A phenylalanine on a beta strand sat at the heart of this site, with an arginine, a valine and a glutamate just before it and a short helix nearby. The target was a bacterial DUF5615 domain-containing protein, and the binder was a nanobody. All structures and binding outcomes here are computational predictions, not experimental measurements.

The target sequence: MEPSVRFYTDEHISHAVAIYLRQRGVDVVTAVDAGLLGAIDEAHLSYAWKHRRVLVTRDSDFLGLNAAGHKHAGIAFVPRAISIGAVLRGLLIIHTVYSAREMRGRVEFVT

The starting nanobody: QVQLQESGGGLVQAGGSLRLSCAASGSIFSLNYVGWYRQAPGKQRELVAVIAGVYTVYADSVKGRFTISRDNAKNTVYLQMDSLRPEDTAVYYCNAQPRGGPGDNYWGQGTQVTVSS

Modelled complex:
């Protein structure tokens, strides 16, 4: 049995996303929950890696960290122009389609 | 699996233009995203631009000068580089990730861009 995708959202992702996903049985931790508000990007990525959580972010600096070879358990990149409904739909698709192992090292654009 | 071949690099004077091409083997519809990264000697590989569906992302240093685009019929992604500066000198790499499966990324061999002052 492949482990399910779990998420970590940085401070730029609406808390409503976490609430909605949790109501659907998806395991989500926010930067507030983790005590990481205002932390540097490497801290967010390291936390997500350590806890085997896909990082949900709008910050393109994480695309650079991926390219530089930093380890991570997956990145779900949220473009600034999409609706909260599209964000929720895309994250639910990732949760359904991929195992945690399949998301390791992977970048998915939520569209 | 996916093979990526960059082309279009070369020597150009500052203020000039180049267009890089990244040709992908197989169907471009099997790719989640395609991106361009660059690496100057002694530096880390850095983001230049990414195209994913209808969305594009650019590094701040290239916004307004570089444009990423794709031609689905040719299975090719382009990077149009205008107003080139000496600091754009680097090896430019095409990168792609397949849809589904493991999180492996595929990289091309790179193409050298040299901008003389």
């Amino acid at each position: 049995m492949e482990p399910s995708v779990r998420f970590y959202t940085d401070e730029h992702i609406s808390h409503a996303v976490a609430i909605y996903l949790r109501q659907r049985g998806v395991d989500v931790v926010t930067a507030v929950d983790a005590g990481l508000l205002g932390a540097i990007d490497e801290a967010h990525l390291s936390y997500a890696w350590k806890h085997r959580r896909v990082l949900v972010t709008r910050d393109s600096d994480f695309l650079g960290l991926n390219a530089a070879g930093h380890k991570h358990a997956g990145i779900a990149f949220v473009p600034r122009a999409i609706s909260i409904g599209a964000v929720l739909r895309g994250l639910l698709i990732i949760h359904t389609v991929y195992s945690a192992r399949e998301m390791r090292g992977r970048v998915e654009f939520v569209t | 699996q996916v093979q990526l071949q960059e082309s279009g690099g070369g020597l150009v004077q500052a203020g000039g233009s180049l267009r890089l091409s990244c040709a992908a083997s197989g169907s471009i519809f099997s790719l989640n995203y395609v991106g361009w990264y660059r690496q100057a000697p002694g530096k880390q590989r850095e983001l230049v631009a990414v195209i994913a569906g209808v969305y594009t992302v650019y590094a701040d240093s290239v916004k307004g000068r570089f444009t990423i685009s794709r031609d689905n019929a040719k299975n090719t992604v382009y990077l149009q580089m205008d107003s080139l500066r000496p600091e754009d000198t680097a090896v430019y790499y095409c990168n792609a990730q397949p849809r589904g499966g493991p999180g492996d990324n595929y990289w091309g061999q790179g193409t050298q861009v040299t901008v003389s002052s």

Numbering runs sequentially along each chain, with no antibody scheme. At the start, the binder's CDR1 met the target's strand, Asn32 hydrogen-bonding to Val107 and Glu108, and Tyr33 lying against Val107 and Phe109. CDR2 covered the target's Phe109, Phe77 and Pro79, CDR3 gathered around its Arg106, and framework Tyr37 rested on its Ala67. Every substitution was in the binder, made on the best design so far, the working design.

Given isoleucine in place of Tyr33 and arginine in place of Gly101, the first variant was expected to bind less well than the start. Tyr33 had covered the target's Val107 and Phe109, whereas Gly101 only grazed the surface. The variant could not be placed reliably, so its contacts offered no explanation.

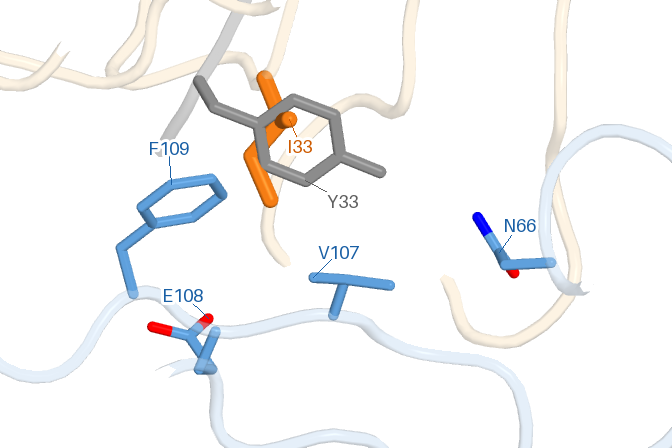
Isoleucine in place of Tyr33 near the target's Val107 and Phe109, with the old side chain gray, the new one orange and target residues blue. Only one of the repeated predictions is pictured each time, with dashes for its possible hydrogen bonds; the text goes by what most predictions agree on, which may be fewer bonds.

Modeled next were threonine in place of Val57, aspartate in place of Gln97 and tryptophan in place of Arg99, which appeared to impair binding severely. No dependable pose emerged. Val57 had touched the target's Phe77, and Gln97 had hydrogen-bonded to its Val107 backbone, which a shorter aspartate, lacking an amide donor, might struggle to do.

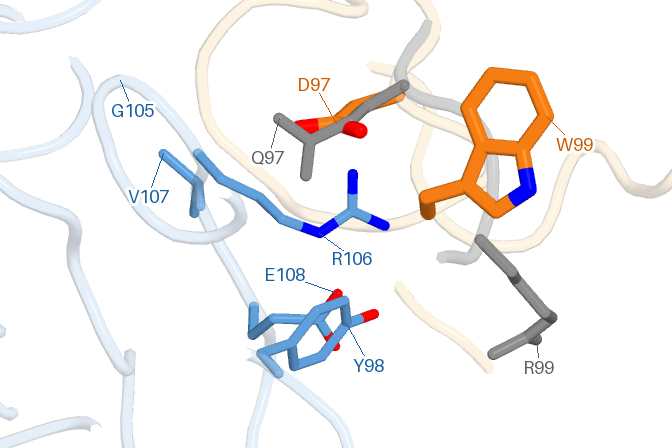
Tryptophan in place of Arg99 and aspartate in place of Gln97, with the target's Arg106 and Val107.

With valine in place of Gly100 and arginine in place of Gly101, the binder was predicted to bind about as before. Position 100 gave up its backbone hydrogen bond to the target's Arg106, and Arg101 found no lasting partner. That bond seemed dispensable, and arginine's acceptance here cast suspicion on Ile33 in the first variant.

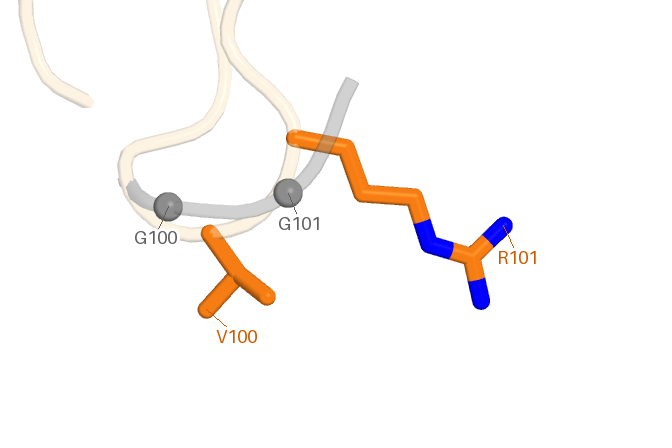
Valine in place of Gly100 and arginine in place of Gly101, with no target residue close enough to draw.

The thing to know about isoleucine in place of Asn32 and arginine in place of Pro102 is that they weakened the predicted interaction. The pose became uncertain. Isoleucine cannot reproduce asparagine's side-chain hydrogen bonding, but Pro102 had also bonded to the target's Arg106 through its backbone, so either change could have mattered.

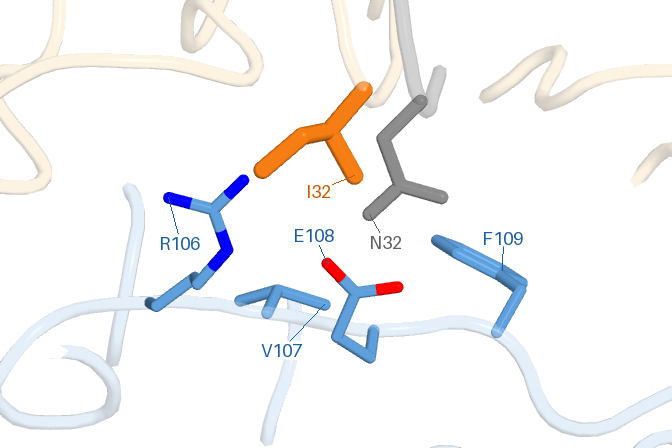
Isoleucine in place of Asn32, beside the target's Val107 and Glu108.

Given proline in place of Gly100, the variant was expected to fall far short of the working design, and it had no trustworthy pose. Since valine had been accepted here, the likelier trouble was proline's ring, which restricts the backbone and removes its amide hydrogen.

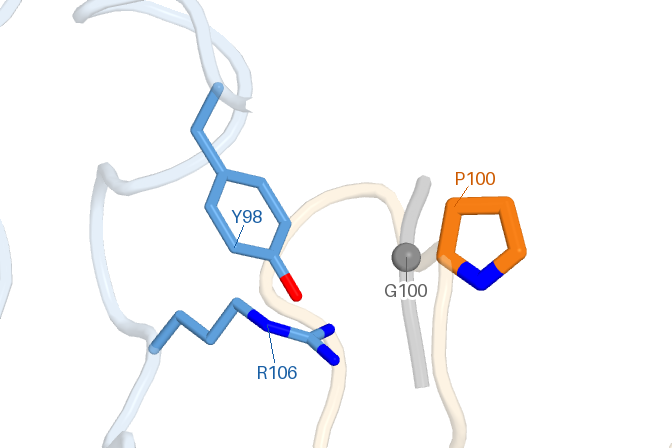
Proline in place of Gly100, near the target's Tyr98 and Arg106.

The next model had valine in place of Tyr55, which appeared to enhance binding greatly. Tyrosine had leaned on the target's Pro79, Ile82 and Thr111; valine kept Pro79 and Thr111. Losing a contact hardly explains a gain, though a compact side chain may have let CDR2 settle more comfortably. Val55 was carried forward.

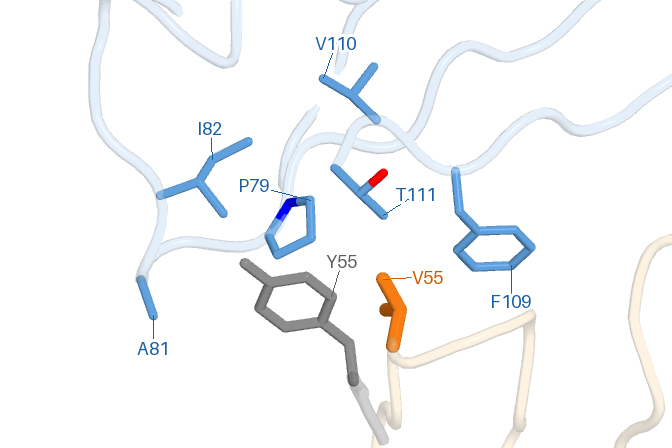
Valine in place of Tyr55, with the target's Pro79, Ile82 and Thr111.

With aspartate in place of Ser30, predicted binding stayed much the same. Neither residue engaged the target steadily, so the added charge presumably faced solvent. Ser30 stayed.

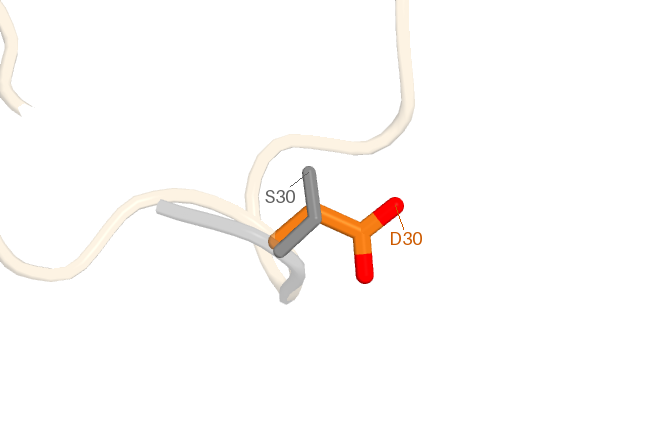
Aspartate in place of Ser30, with no target residue near enough to show.

Leucine in place of Tyr33, with serine in place of Gly100, sharply weakened the predicted interaction. In the working design, Tyr33 now also hydrogen-bonded to the target's Asn66, while Gly100 merely brushed Arg106. The variant's pose was unresolved, but leucine offers neither a flat ring nor a polar group, making it the likelier cause.

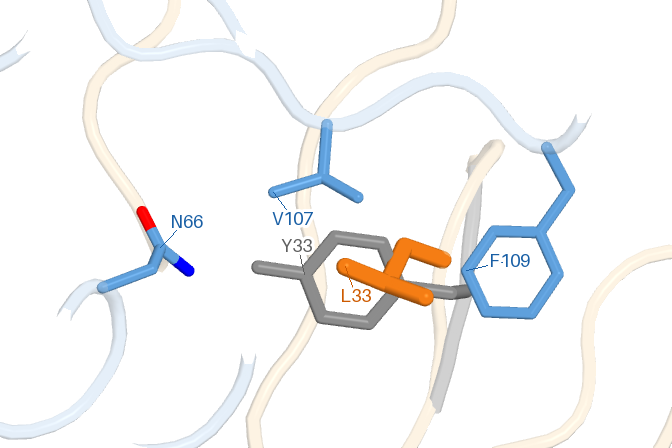
Leucine in place of Tyr33, among the target's Asn66, Val107 and Phe109.

Given serine in place of Phe29 and tryptophan in place of Tyr33, the variant was expected to surpass the working design. Position 29 had no steady contact either way. Tryptophan kept the packing on the target's Val107 and Phe109 and traded the Asn66 hydrogen bond for one to the Val107 backbone, while the binder's Val57 now reached Phe109. The indole, with its broad face and NH donor, plausibly drove the gain, though it was not tested alone. Both substitutions were kept.

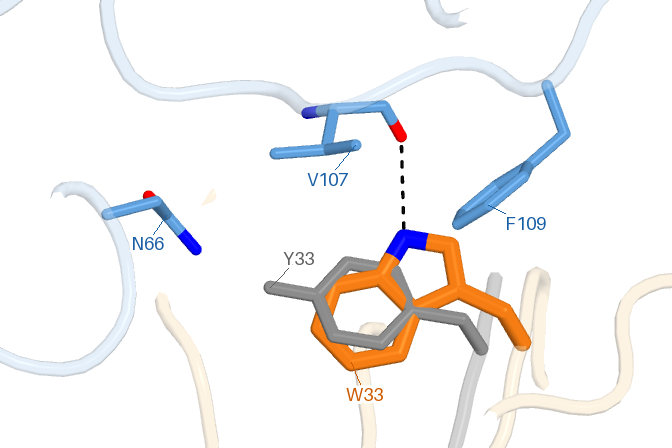
Tryptophan in place of Tyr33, with the target's Asn66, Val107 and Phe109.

What was modeled then was leucine in place of Gly103, and it appeared to impair binding badly. Leucine made closer contact with the target's Gly105 and Arg106. Elsewhere, however, the binder's Tyr37 lost its hydrogen bond to the target's Leu63 backbone, Val55 left Thr111, and Val57 left Phe109. Added bulk in CDR3 may have shifted the whole nanobody.

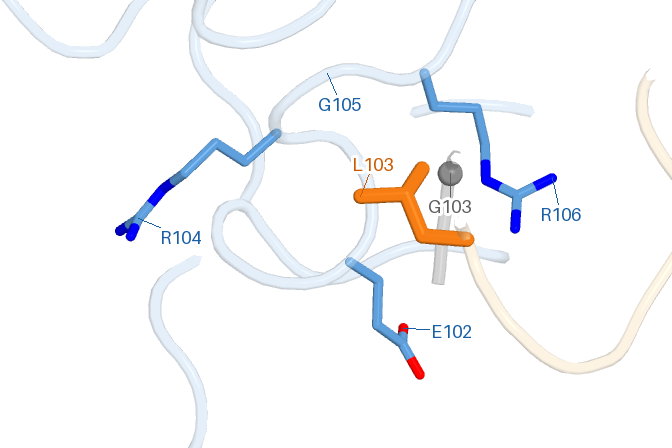
Leucine in place of Gly103, by the target's Gly105 and Arg106.

With serine in place of Asn32 and phenylalanine in place of Gly100, the binder was predicted to bind about as tightly as before. Serine lost the hydrogen bonds to the target's Val107 and Glu108, and phenylalanine only skimmed Arg106. The contacts did not explain why this cost so little, and neither substitution was retained.

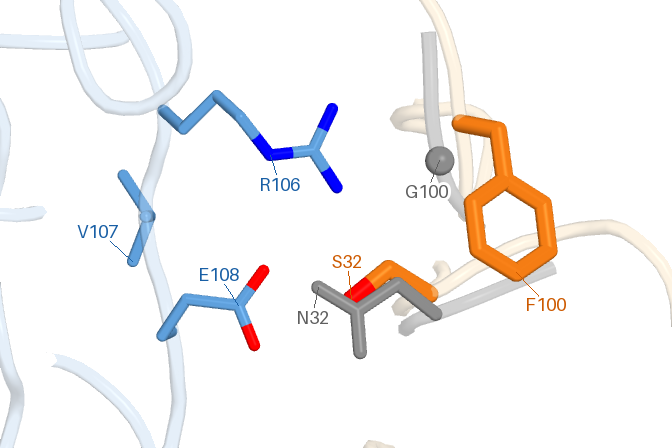
Serine in place of Asn32 and phenylalanine in place of Gly100, with the target's Arg106, Val107 and Glu108.

Tyrosine in place of Asn32, glutamate in place of Gln97 and alanine in place of Gly100 together greatly weakened the predicted interaction. No convincing pose remained. Both replaced amides had bonded to the target's Val107 backbone; tyrosine may have crowded that spot, and glutamate brought negative charge near the target's Glu108.

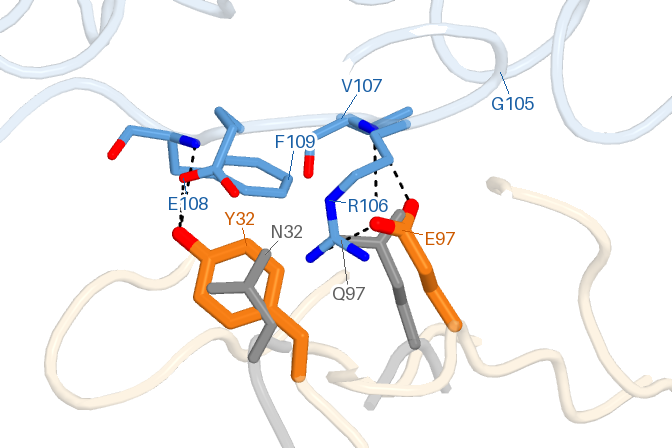
Tyrosine in place of Asn32 and glutamate in place of Gln97, along the target's strand from Arg106 to Phe109.

Given arginine in place of Pro98, phenylalanine in place of Gly100 and glutamine in place of Asn105, the variant was expected to outdo the working design. Arg98 preserved the backbone hydrogen bond to the target's Arg106, and Phe100 made no steady contact. Where Asn105 had scarcely reached the target's Asn66, the longer glutamine nestled against it and bonded to its backbone. That reach was a plausible, though unisolated, source of the gain. All three were carried forward.

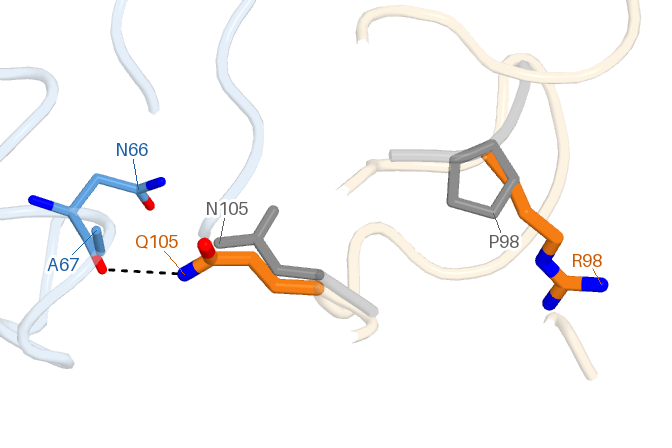
Glutamine in place of Asn105 and arginine in place of Pro98, with the target's Asn66 and Ala67.

Modeling glutamate in place of Arg98 and tryptophan in place of Gln105 suggested much poorer binding. The variant had no reliable placement. It reversed a charge in CDR3 and put a bulky ring where a slender amide had met the target's Asn66; either could have been responsible.

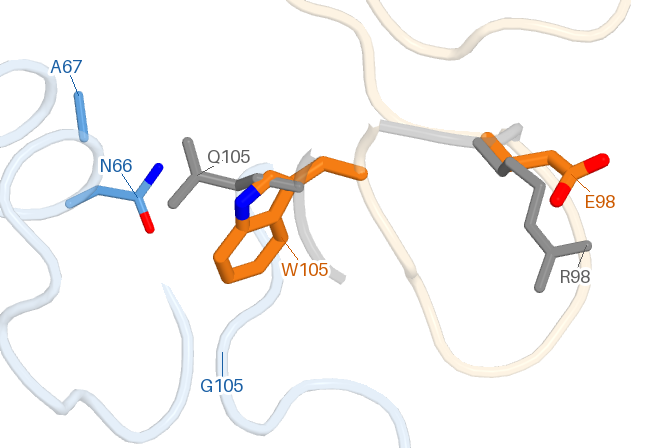
Tryptophan in place of Gln105 and glutamate in place of Arg98, with the target's Asn66, Ala67 and Gly105.

With tyrosine back in place of Trp33 and asparagine back in place of Gln105, the binder was predicted to bind far more loosely. Both hydrogen-bonded to the target's Asn66, and Gln97 gained a bond to its Gly105 backbone. But position 33 lost its bond to the Val107 backbone, and Asn32 let go of Glu108. Where the bonds formed seemed to matter more than their number.

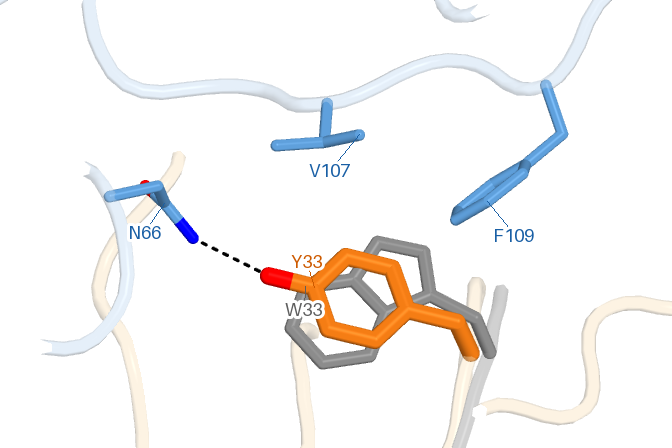
Tyrosine in place of Trp33, near the target's Asn66, Val107 and Phe109.

Methionine in place of Trp33, asparagine in place of Ala52 and leucine in place of Val57 markedly weakened the predicted interaction. Methionine still touched the target's Val107 and Phe109 but lacked the hydrogen bond. Asn52 put a polar group against Phe109, and Leu57 kept only Phe77. The binder's Asn32, Tyr37 and Gln105 also lost their bonds to the target's backbone, suggesting a disturbed fit overall.

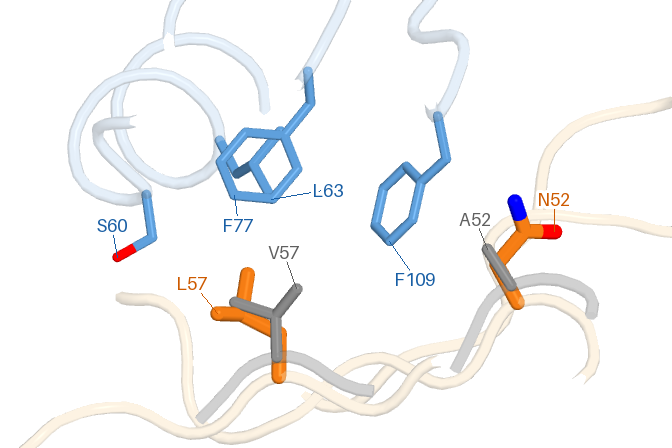
Leucine in place of Val57 and asparagine in place of Ala52, with the target's Phe77 and Phe109.

Given leucine in place of Asn32, aspartate in place of Val55 and lysine in place of Arg98, the variant was expected to bind far less well. Leucine touched the target's Glu108 without hydrogen-bonding, aspartate barely met Pro79 and Thr111, and Lys98 lost the backbone bond to Arg106. The binder's Gln105 also came away from Asn66. A charge probably suited the Pro79 patch poorly, but the effects could not be separated.

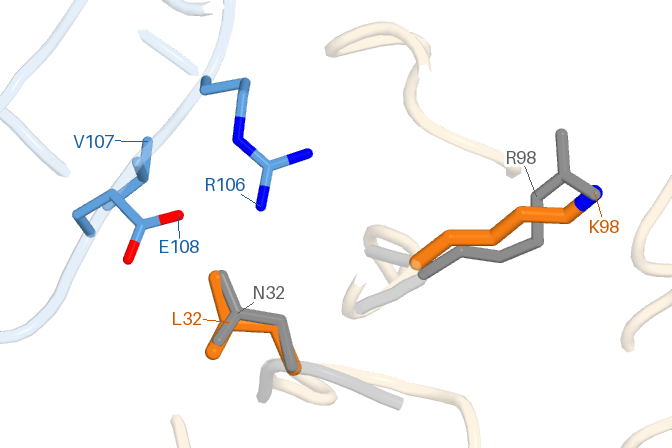
Leucine in place of Asn32 and lysine in place of Arg98, with the target's Arg106, Val107 and Glu108.

The best design overall therefore carried Ser29, Trp33, Val55, Arg98, Phe100 and Gln105. It had a confidently modeled interface and was predicted to bind far better than the start.

Its sequence: QVQLQESGGGLVQAGGSLRLSCAASGSISSLNWVGWYRQAPGKQRELVAVIAGVVTVYADSVKGRFTISRDNAKNTVYLQMDSLRPEDTAVYYCNAQRRFGPGDQYWGQGTQVTVSS

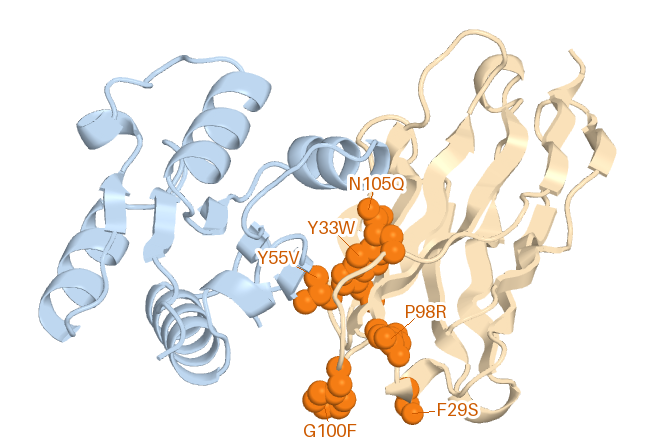
The final complex, with the target pale blue, the binder pale orange and side chains that differ from the start as orange spheres.

So what did this target want? The predictions favored tryptophan at binder position 33, covering the target's Val107 and Phe109 while bonding to the strand's backbone. They favored compact nonpolar residues at 50, 52, 55 and 57 over the surface formed by Phe109, Phe77 and Pro79, with Val55 the clearest individual gain. Amides at 32 and 97 met the strand, though serine was tolerated at 32. The CDR3 backbone held the target's Arg106, while the binder's Tyr37 and Gln105 engaged the helix.

The predictions most directly disfavored proline at 100 and leucine at 103. With less certainty, since these came in combinations, they argued against aliphatic residues at 33, large hydrophobic ones at 32, and acidic ones at 55, 97 and 98.